User: The target is a UPF0158 family protein from an unclassified Flavobacterium: MKPLEKAKIKEIAEQFDCGFKCFWNLKNNELIFIPDEDNGFSDMEFWQDEIDELENNFDEFVEIEKPTSTDSFKMMEEFVASDIPNKAFKIELSLSLTLKKSFRNFKYLIDNSSIRDLWFAFKSEQLQKWVETEIELIIQQKN

The starting nanobody, numbered sequentially along its chain, is: QVQLQESGGGLVQPGGSLRLSCAASGTTYGIPMMGWYRQAPGKERELVASITFGGHTKYAESVEGRFTISRDNVKNTLYLQMNSLKPEDTAMYYCRDMYGDSWGQGTQVTVSS

In silico complex, binder last:
């Protein structure tokens, strides 16, 4: 079994960030991405070919699990705990995570800040590490 | 809430080209997935192209190779380049934030000789 290339790991991470599920064909390294219905998609028919391929070849595919809401929240906590420029803003971000609608509040604060790109880079790195870990676990289970 | 405004529709001859635009406002946080839909008279609205924040695209077979979806994440603007237009492409075209319920008002595309 050949390892997935770094470009594919980055692709999986980007798709997880956009609410897709990922299925990996262990025989040929093909990846299938399908939107997660829990993200409010109403147009699953657009991905029917992908769904059919997965169903017709279910024994060849394994799901690479995406982070849960809890895992995503931990990534936000880790970012806020990191060395963020502007100590006053760091405090504001930390407080937002303790309040109701924390995801919504965090997104609002980040989006209106000078550190938006820093957060996106941090999140991308964390998601890629997540994907690498999930792949390693799948490989170990097959051995 | 996201607000969406389409533009760029019009009357064009078969084989011609149009470029649709959709300006998004009301949020500056990246919209994870956007799409173009169309609705011809007497038909159901159909998704013709989607694009993720990271630039990954998917097309309906009826438009693949002729239409190109793109987005500018700095301007929060979605585009649809439509080439080799056919009479069956005549429809009201809508952009959508596919994570939410936000739709544009639509822009009419008419392809006739």
């Amino acid at each position: 079994m050949k390892p997935l290339e770094k470009a594919k790991i980055k692709e999986i991470a980007e798709q997880f960030d956009c609410g897709f599920k990922c299925f990996w064909n262990l025989k040929n390294n093909e990846l299938i991405f399908i939107p997660d219905e829990d993200n409010g998609f109403s147009d699953m028919e657009f991905w029917q070919d992908e769904i059919d391929e997965l169903e017709n070849n279910f024994d060849e595919f394994v799901e690479i699990e995406k982070p849960t809401s809890t895992d995503s929240f931990k990534m936000m906590e880790e970012f806020v705990a990191s060395d963020i420029p502007n100590k006053a803003f760091k405090i504001e971000l930390s407080l937002s995570l303790t309040l109701k609608k924390s995801f919504r509040n965090f997104k609002y604060l980040i989006d209106n800040s000078s550190i938006r790109d820093l957060w996106f880079a941090f999140k991308s790195e964390q998601l890629q590490k997540w994907v690498e870990t999930e792949i390693e676990l799948i490989i170990q289970q097959k051995n | 809430q996201v607000q969406l405004q389409e533009s760029g529709g019009g009357l064009v001859q078969p084989g011609g080209s149009l470029r649709l635009s959709c300006a998004a406002s009301g949020t500056t946080y990246g919209i994870p997935m956007m799409g173009w839909y169309r609705q011809a008279p007497g038909k159901e609205r159909e998704l013709v192209a989607s694009i993720t924040f990271g630039g990954h695209t998917k097309y309906a077979e009826s438009v693949e190779g002729r239409f190109t979806i793109s987005r500018d994440n700095v301007k929060n603007t979605l585009y649809l380049q439509m080439n080799s237009l056919k009479p069956e492409d005549t429809a009201m075209y809508y952009c959508r934030d596919m994570y939410g319920d936000s739709w544009g008002q639509g822009t009419q595309v008419t392809v006739s000789s």

Model: All structures and effects on binding discussed here are computed predictions, not experimental measurements.

User: Does the nanobody's K58R variant show enhanced affinity over the starting template?

Model: No, predicted affinity is greatly diminished. K58, in CDR2, lies against the target's F46 and W47 and forms a salt bridge with its E50. With arginine, no reliable binding arrangement emerges. The charge is retained, so the site may depend on lysine's reach and compact tip.

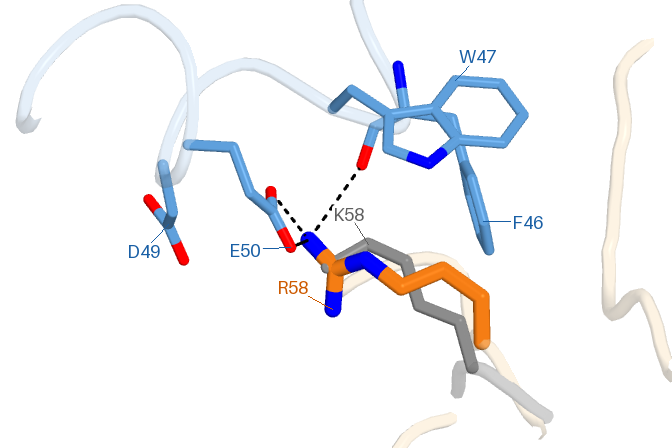
K58R beside target F46, W47 and E50, with the old side chain gray, the new one orange and target residues blue. Each close-up shows one of several predicted models, with close polar atoms joined by dashes; the discussion ignores those that don't recur across predictions.

User: Does S50G improve binding, or is it a liability?

Model: It's predicted to be a serious liability. S50 in CDR2 only grazes target F46 and W47, yet the glycine variant cannot be placed with confidence. Such slight contacts don't explain the loss, though glycine might loosen the local backbone.

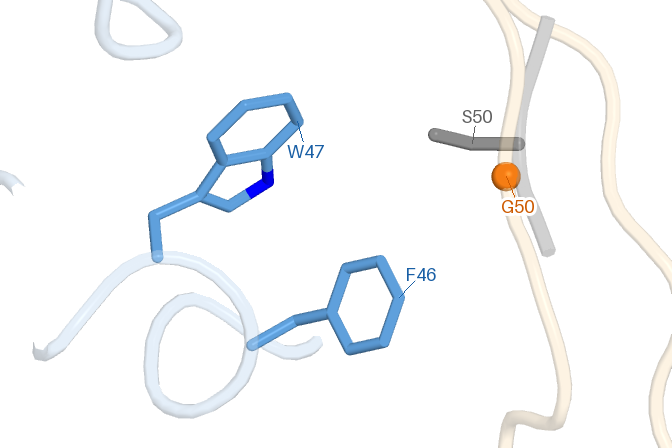
S50G near target F46 and W47.

User: Does M33F make this nanobody a better binder?

Model: Yes, in the predictions it does. M33 in CDR1 sits among target F20, F41 and W47. Phenylalanine keeps those neighbors and adds target P35, and its flat ring probably suits this aromatic patch better than flexible methionine. M33F joins the template.

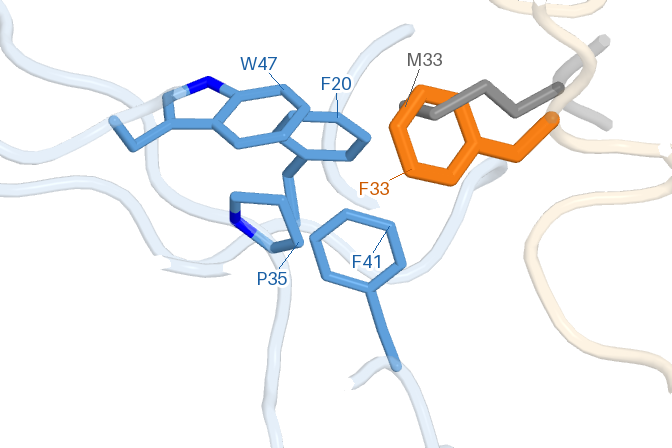
M33F among target F20, P35, F41 and W47.

User: Say what T28W+Y29Q does to the interaction with the target.

Model: Nothing notable; the modelled interaction holds. In CDR1, W28 loses threonine's hydrogen bond to target D111. Y29 rests against target K107, D111 and F120 and hydrogen-bonds to D111 and K123, whereas Q29 leans on target R116. Those original contacts appear dispensable, but the template stays as it is.

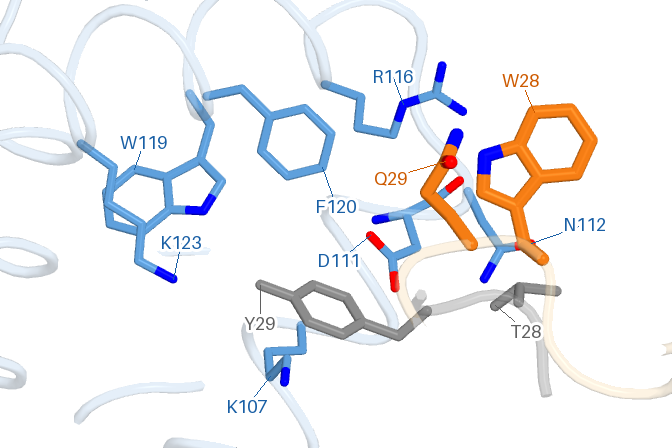
T28W+Y29Q with target K107, D111, R116, F120 and K123.

User: Is T52A something I'd regret ordering, binding-wise?

Model: Probably; predicted binding gets much worse. T52 in CDR2 nestles against target C18 and F20, and the alanine variant has no dependable bound structure. The smaller side chain may leave a gap there.

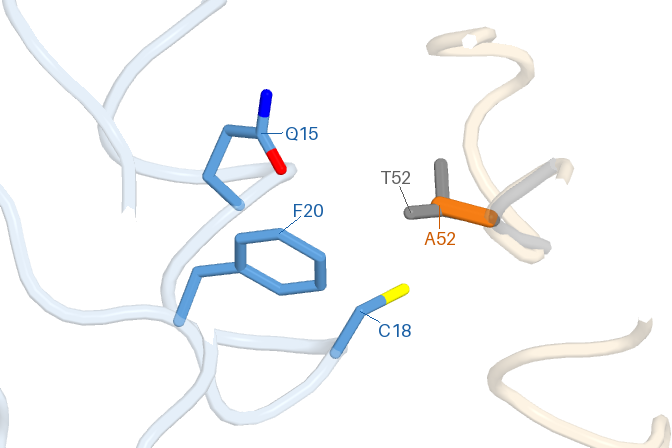
T52A overlaid on the template's pose, with target Q15, C18 and F20.

User: Does the Y29F+M98F variant show enhanced affinity over the template?

Model: No, computed affinity is diminished. F29 preserves the ring contacts but lacks the hydroxyl that bonds to target K123. In CDR3, F98 meets target F41 as methionine does. Elsewhere, binder T28 and H56 lose hydrogen bonds to target D111 and E14, respectively, and binder Y99 loses contact with F41. Neither mutation can be blamed alone, and neither is kept.

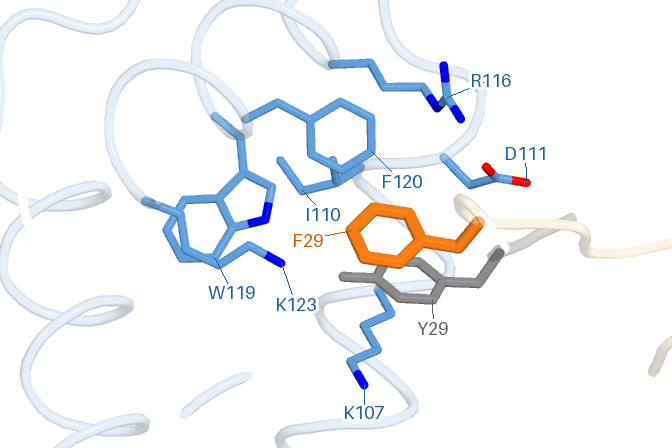
Y29F with target K107, D111, F120 and K123.

User: Does P32F improve binding, or is it a liability?

Model: Neither; it's predicted to be neutral. Like proline, phenylalanine at this CDR1 position touches target C18, and it also reaches F120. Binder Y29 gains contact with target I110 but loses its bond to K123, so the changes may cancel. The template keeps P32.

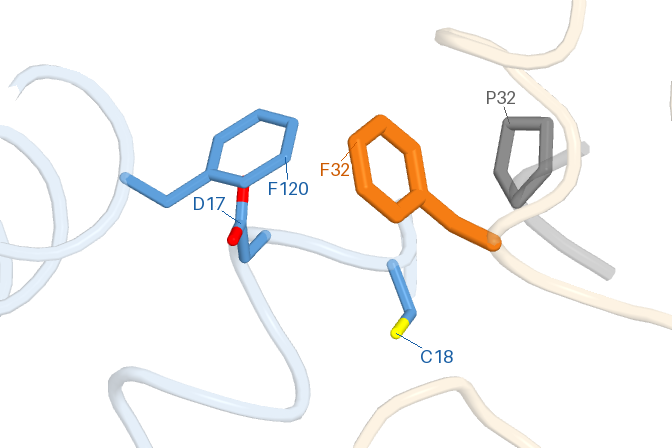
P32F near target D17, C18 and F120.

User: Does T52W make this a better binder?

Model: No, a far worse one, by prediction. Threonine's fit against target C18 and F20 gives way to no trustworthy placement at all. Since alanine also fails, this spot seems to need something close to threonine in size and shape.

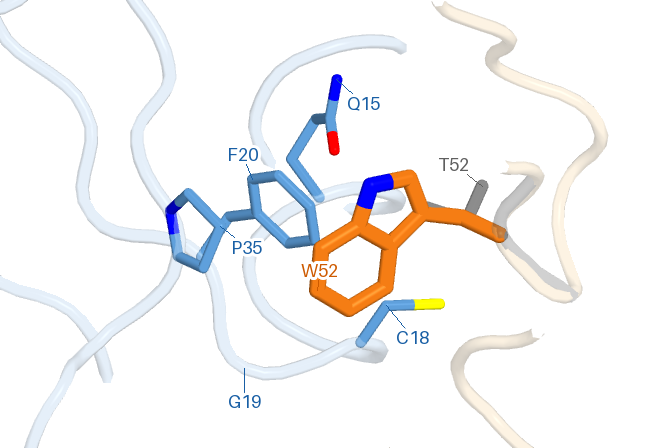
T52W overlaid on the template's pose, with target C18, G19, F20 and P35.

User: Say what K58F does to the interaction.

Model: It sharply loosens the modelled interaction, leaving the binding arrangement uncertain. A ring could in principle lie against target F46 and W47, but it cannot replace the salt bridge to E50. Together with K58R, this suggests that both lysine's charge and its shape matter.

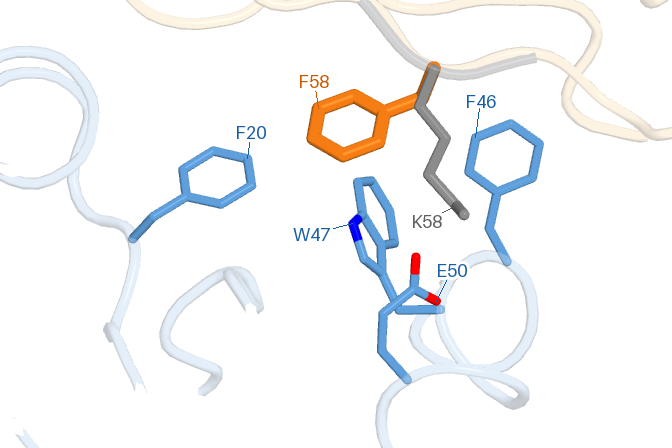
K58F overlaid on the template's pose, with target F46, W47 and E50.

User: Is H56F+Y99W something I'd regret ordering?

Model: No, it's expected to improve binding. In CDR2, H56 contacts target E11 and Q15 and hydrogen-bonds to E14, while F56 touches Q15 and the target's own F33. In CDR3, W99 keeps tyrosine's hydrogen bond to the target's C18 backbone and its contacts with N39 and F41, and now lies against G19 and P35. Broader nonpolar contact may help, though the credit can't be divided. Both mutations enter the template.

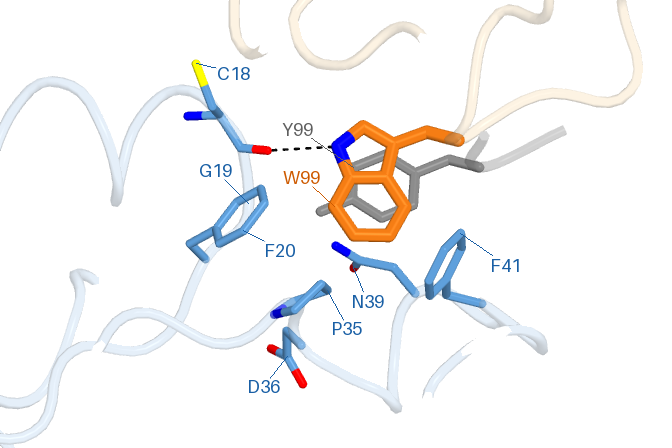
Y99W with target C18, G19, P35, N39 and F41.

User: Does the G54R+W99Y variant show enhanced affinity over that template?

Model: No, predicted affinity is comparable. G54 in CDR2 hardly reaches target E14 and C18, whereas arginine contacts both and forms a salt bridge with D17. Tyrosine at binder position 99 bonds to the target's C18 and G19 backbone but gives up P35. Binder F56 gains contacts while CDR1 loses some. A gain could be masking a loss, and neither mutation is carried forward.

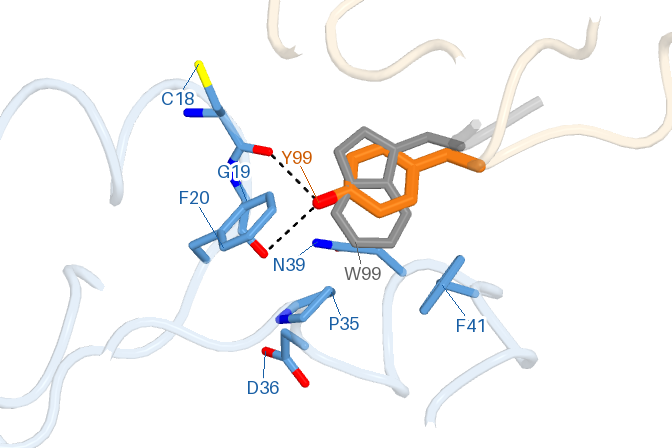
W99Y with target C18, G19, P35, N39 and F41.

User: Does G30S improve binding, or is it a liability?

Model: Neither; the computed effect is neutral. G30 in CDR1 just brushes target R116, while serine hydrogen-bonds to it and makes a backbone bond with target D111. However, binder T28 trades its bonds to D111 and R116 for one to target N112, and binder Y29 loses one to target W119. The bonds seem merely reshuffled, and G30 stays.

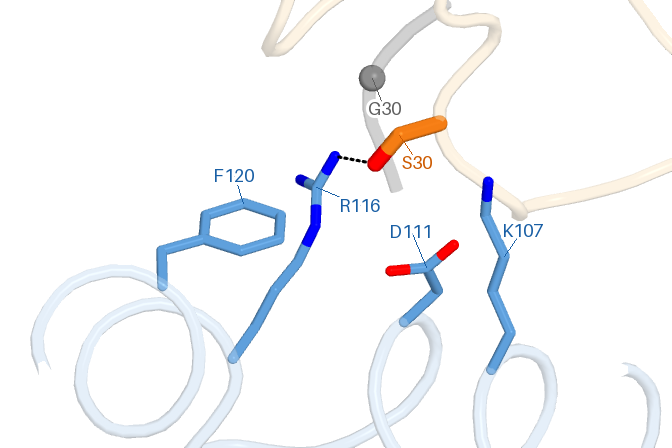
G30S near target D111 and R116.

User: Does G54Y make this a better binder?

Model: Yes, it's predicted to. Where glycine offers almost no contact, tyrosine lies along target E14, D17 and C18 and hydrogen-bonds to D17. Binder F56 also gains contact with target E11, while binder T28 loses a backbone bond to target R116. Covering this stretch of helix with a polar ring plausibly explains the gain. G54Y joins the template.

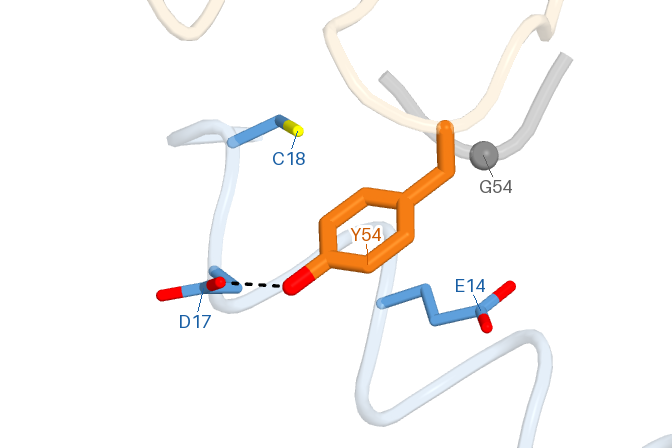
G54Y beside target E14, D17 and C18.

User: Say what F53Y does to the interaction.

Model: Nothing notable; the predicted interaction holds. F53 in CDR2 only skims target C18. Tyrosine reaches target F120, while binder W99 loses contact with target F20. The template keeps F53.

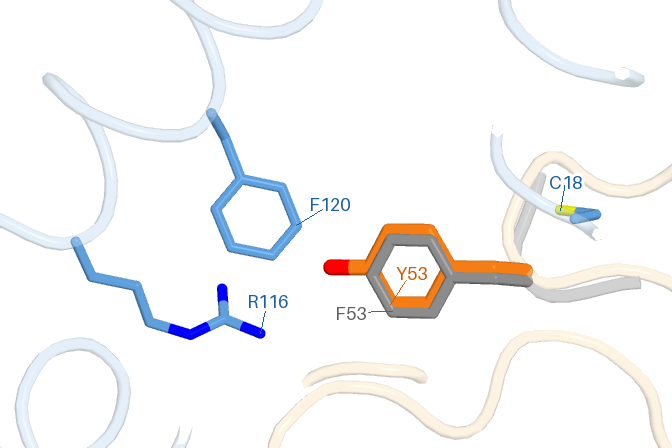
F53Y near target C18, R116 and F120.

User: Would I regret ordering F53K, binding-wise?

Model: Not really; computed binding is about the same. Lysine swaps the faint contact with target C18 for a salt bridge to D17, and binder Y29 loses its bond to target W119. Position 53 appears tolerant of quite different side chains. The template is unchanged.

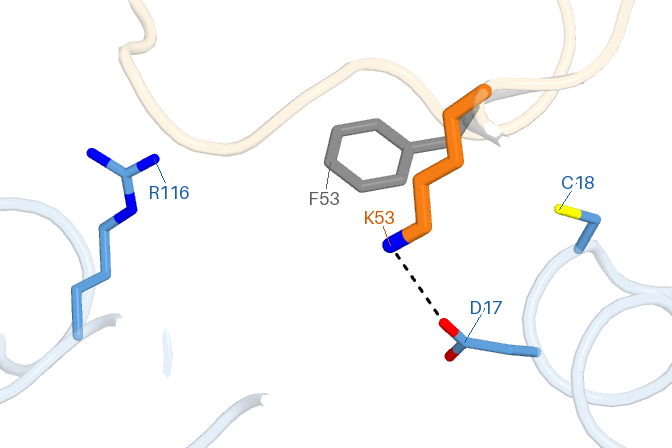
F53K near target D17, C18 and R116.

User: Does the Y54H variant show enhanced affinity over the template?

Model: No, modelled affinity is comparable. Histidine reproduces tyrosine's contacts with target E14, D17 and C18, including the hydrogen bond to D17. Binder T28 regains its backbone bond to target R116, and binder F56 reaches E14. Either polar ring seems to serve, and Y54 stays.

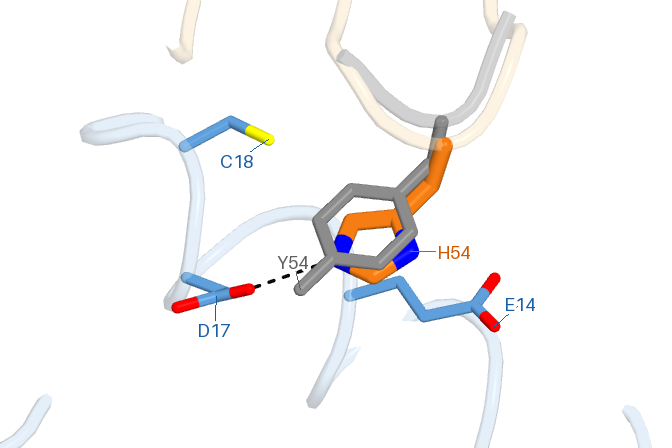
Y54H beside target E14, D17 and C18.

User: Which design comes out best overall?

Model: The M33F+G54Y+H56F+Y99W variant, which has a confidently modelled interface and is predicted to bind far better than the starting nanobody: QVQLQESGGGLVQPGGSLRLSCAASGTTYGIPFMGWYRQAPGKERELVASITFYGFTKYAESVEGRFTISRDNVKNTLYLQMNSLKPEDTAMYYCRDMWGDSWGQGTQVTVSS

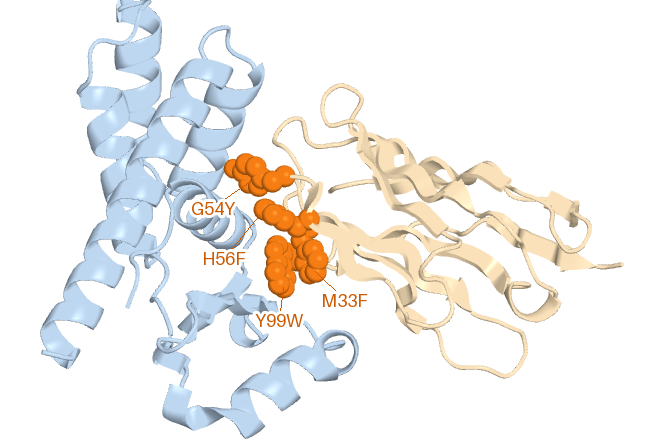
The final complex, with the target pale blue, the binder pale orange and the side chains changed by M33F+G54Y+H56F+Y99W as orange spheres.

User: What does this target want from a binder?

Model: The predictions favor aromatic side chains against the target's F20, P35, F41 and W47 patch, most clearly phenylalanine at binder position 33. At binder position 54, they favor a ring that can hydrogen-bond to target D17, either tyrosine or histidine. Binder F56 and W99 are favored as a pair, with their separate contributions unresolved.

They also favor keeping the binder's S50, T52 and K58, with threonine against target C18 and F20, and lysine running past target F46 and W47 to E50. Binder Y37 and R96 bond to target D43, and binder L47 meets F46 and W47, though no variant tests these positions.

The changes to avoid in the binder are glycine at 50, shrinking or greatly enlarging T52, replacing K58 even with arginine, and the Y29F+M98F combination. New contacts from positions 30, 32 and 53 bring no predicted gain, so an added contact needs to be weighed against what the rest of the interface gives up.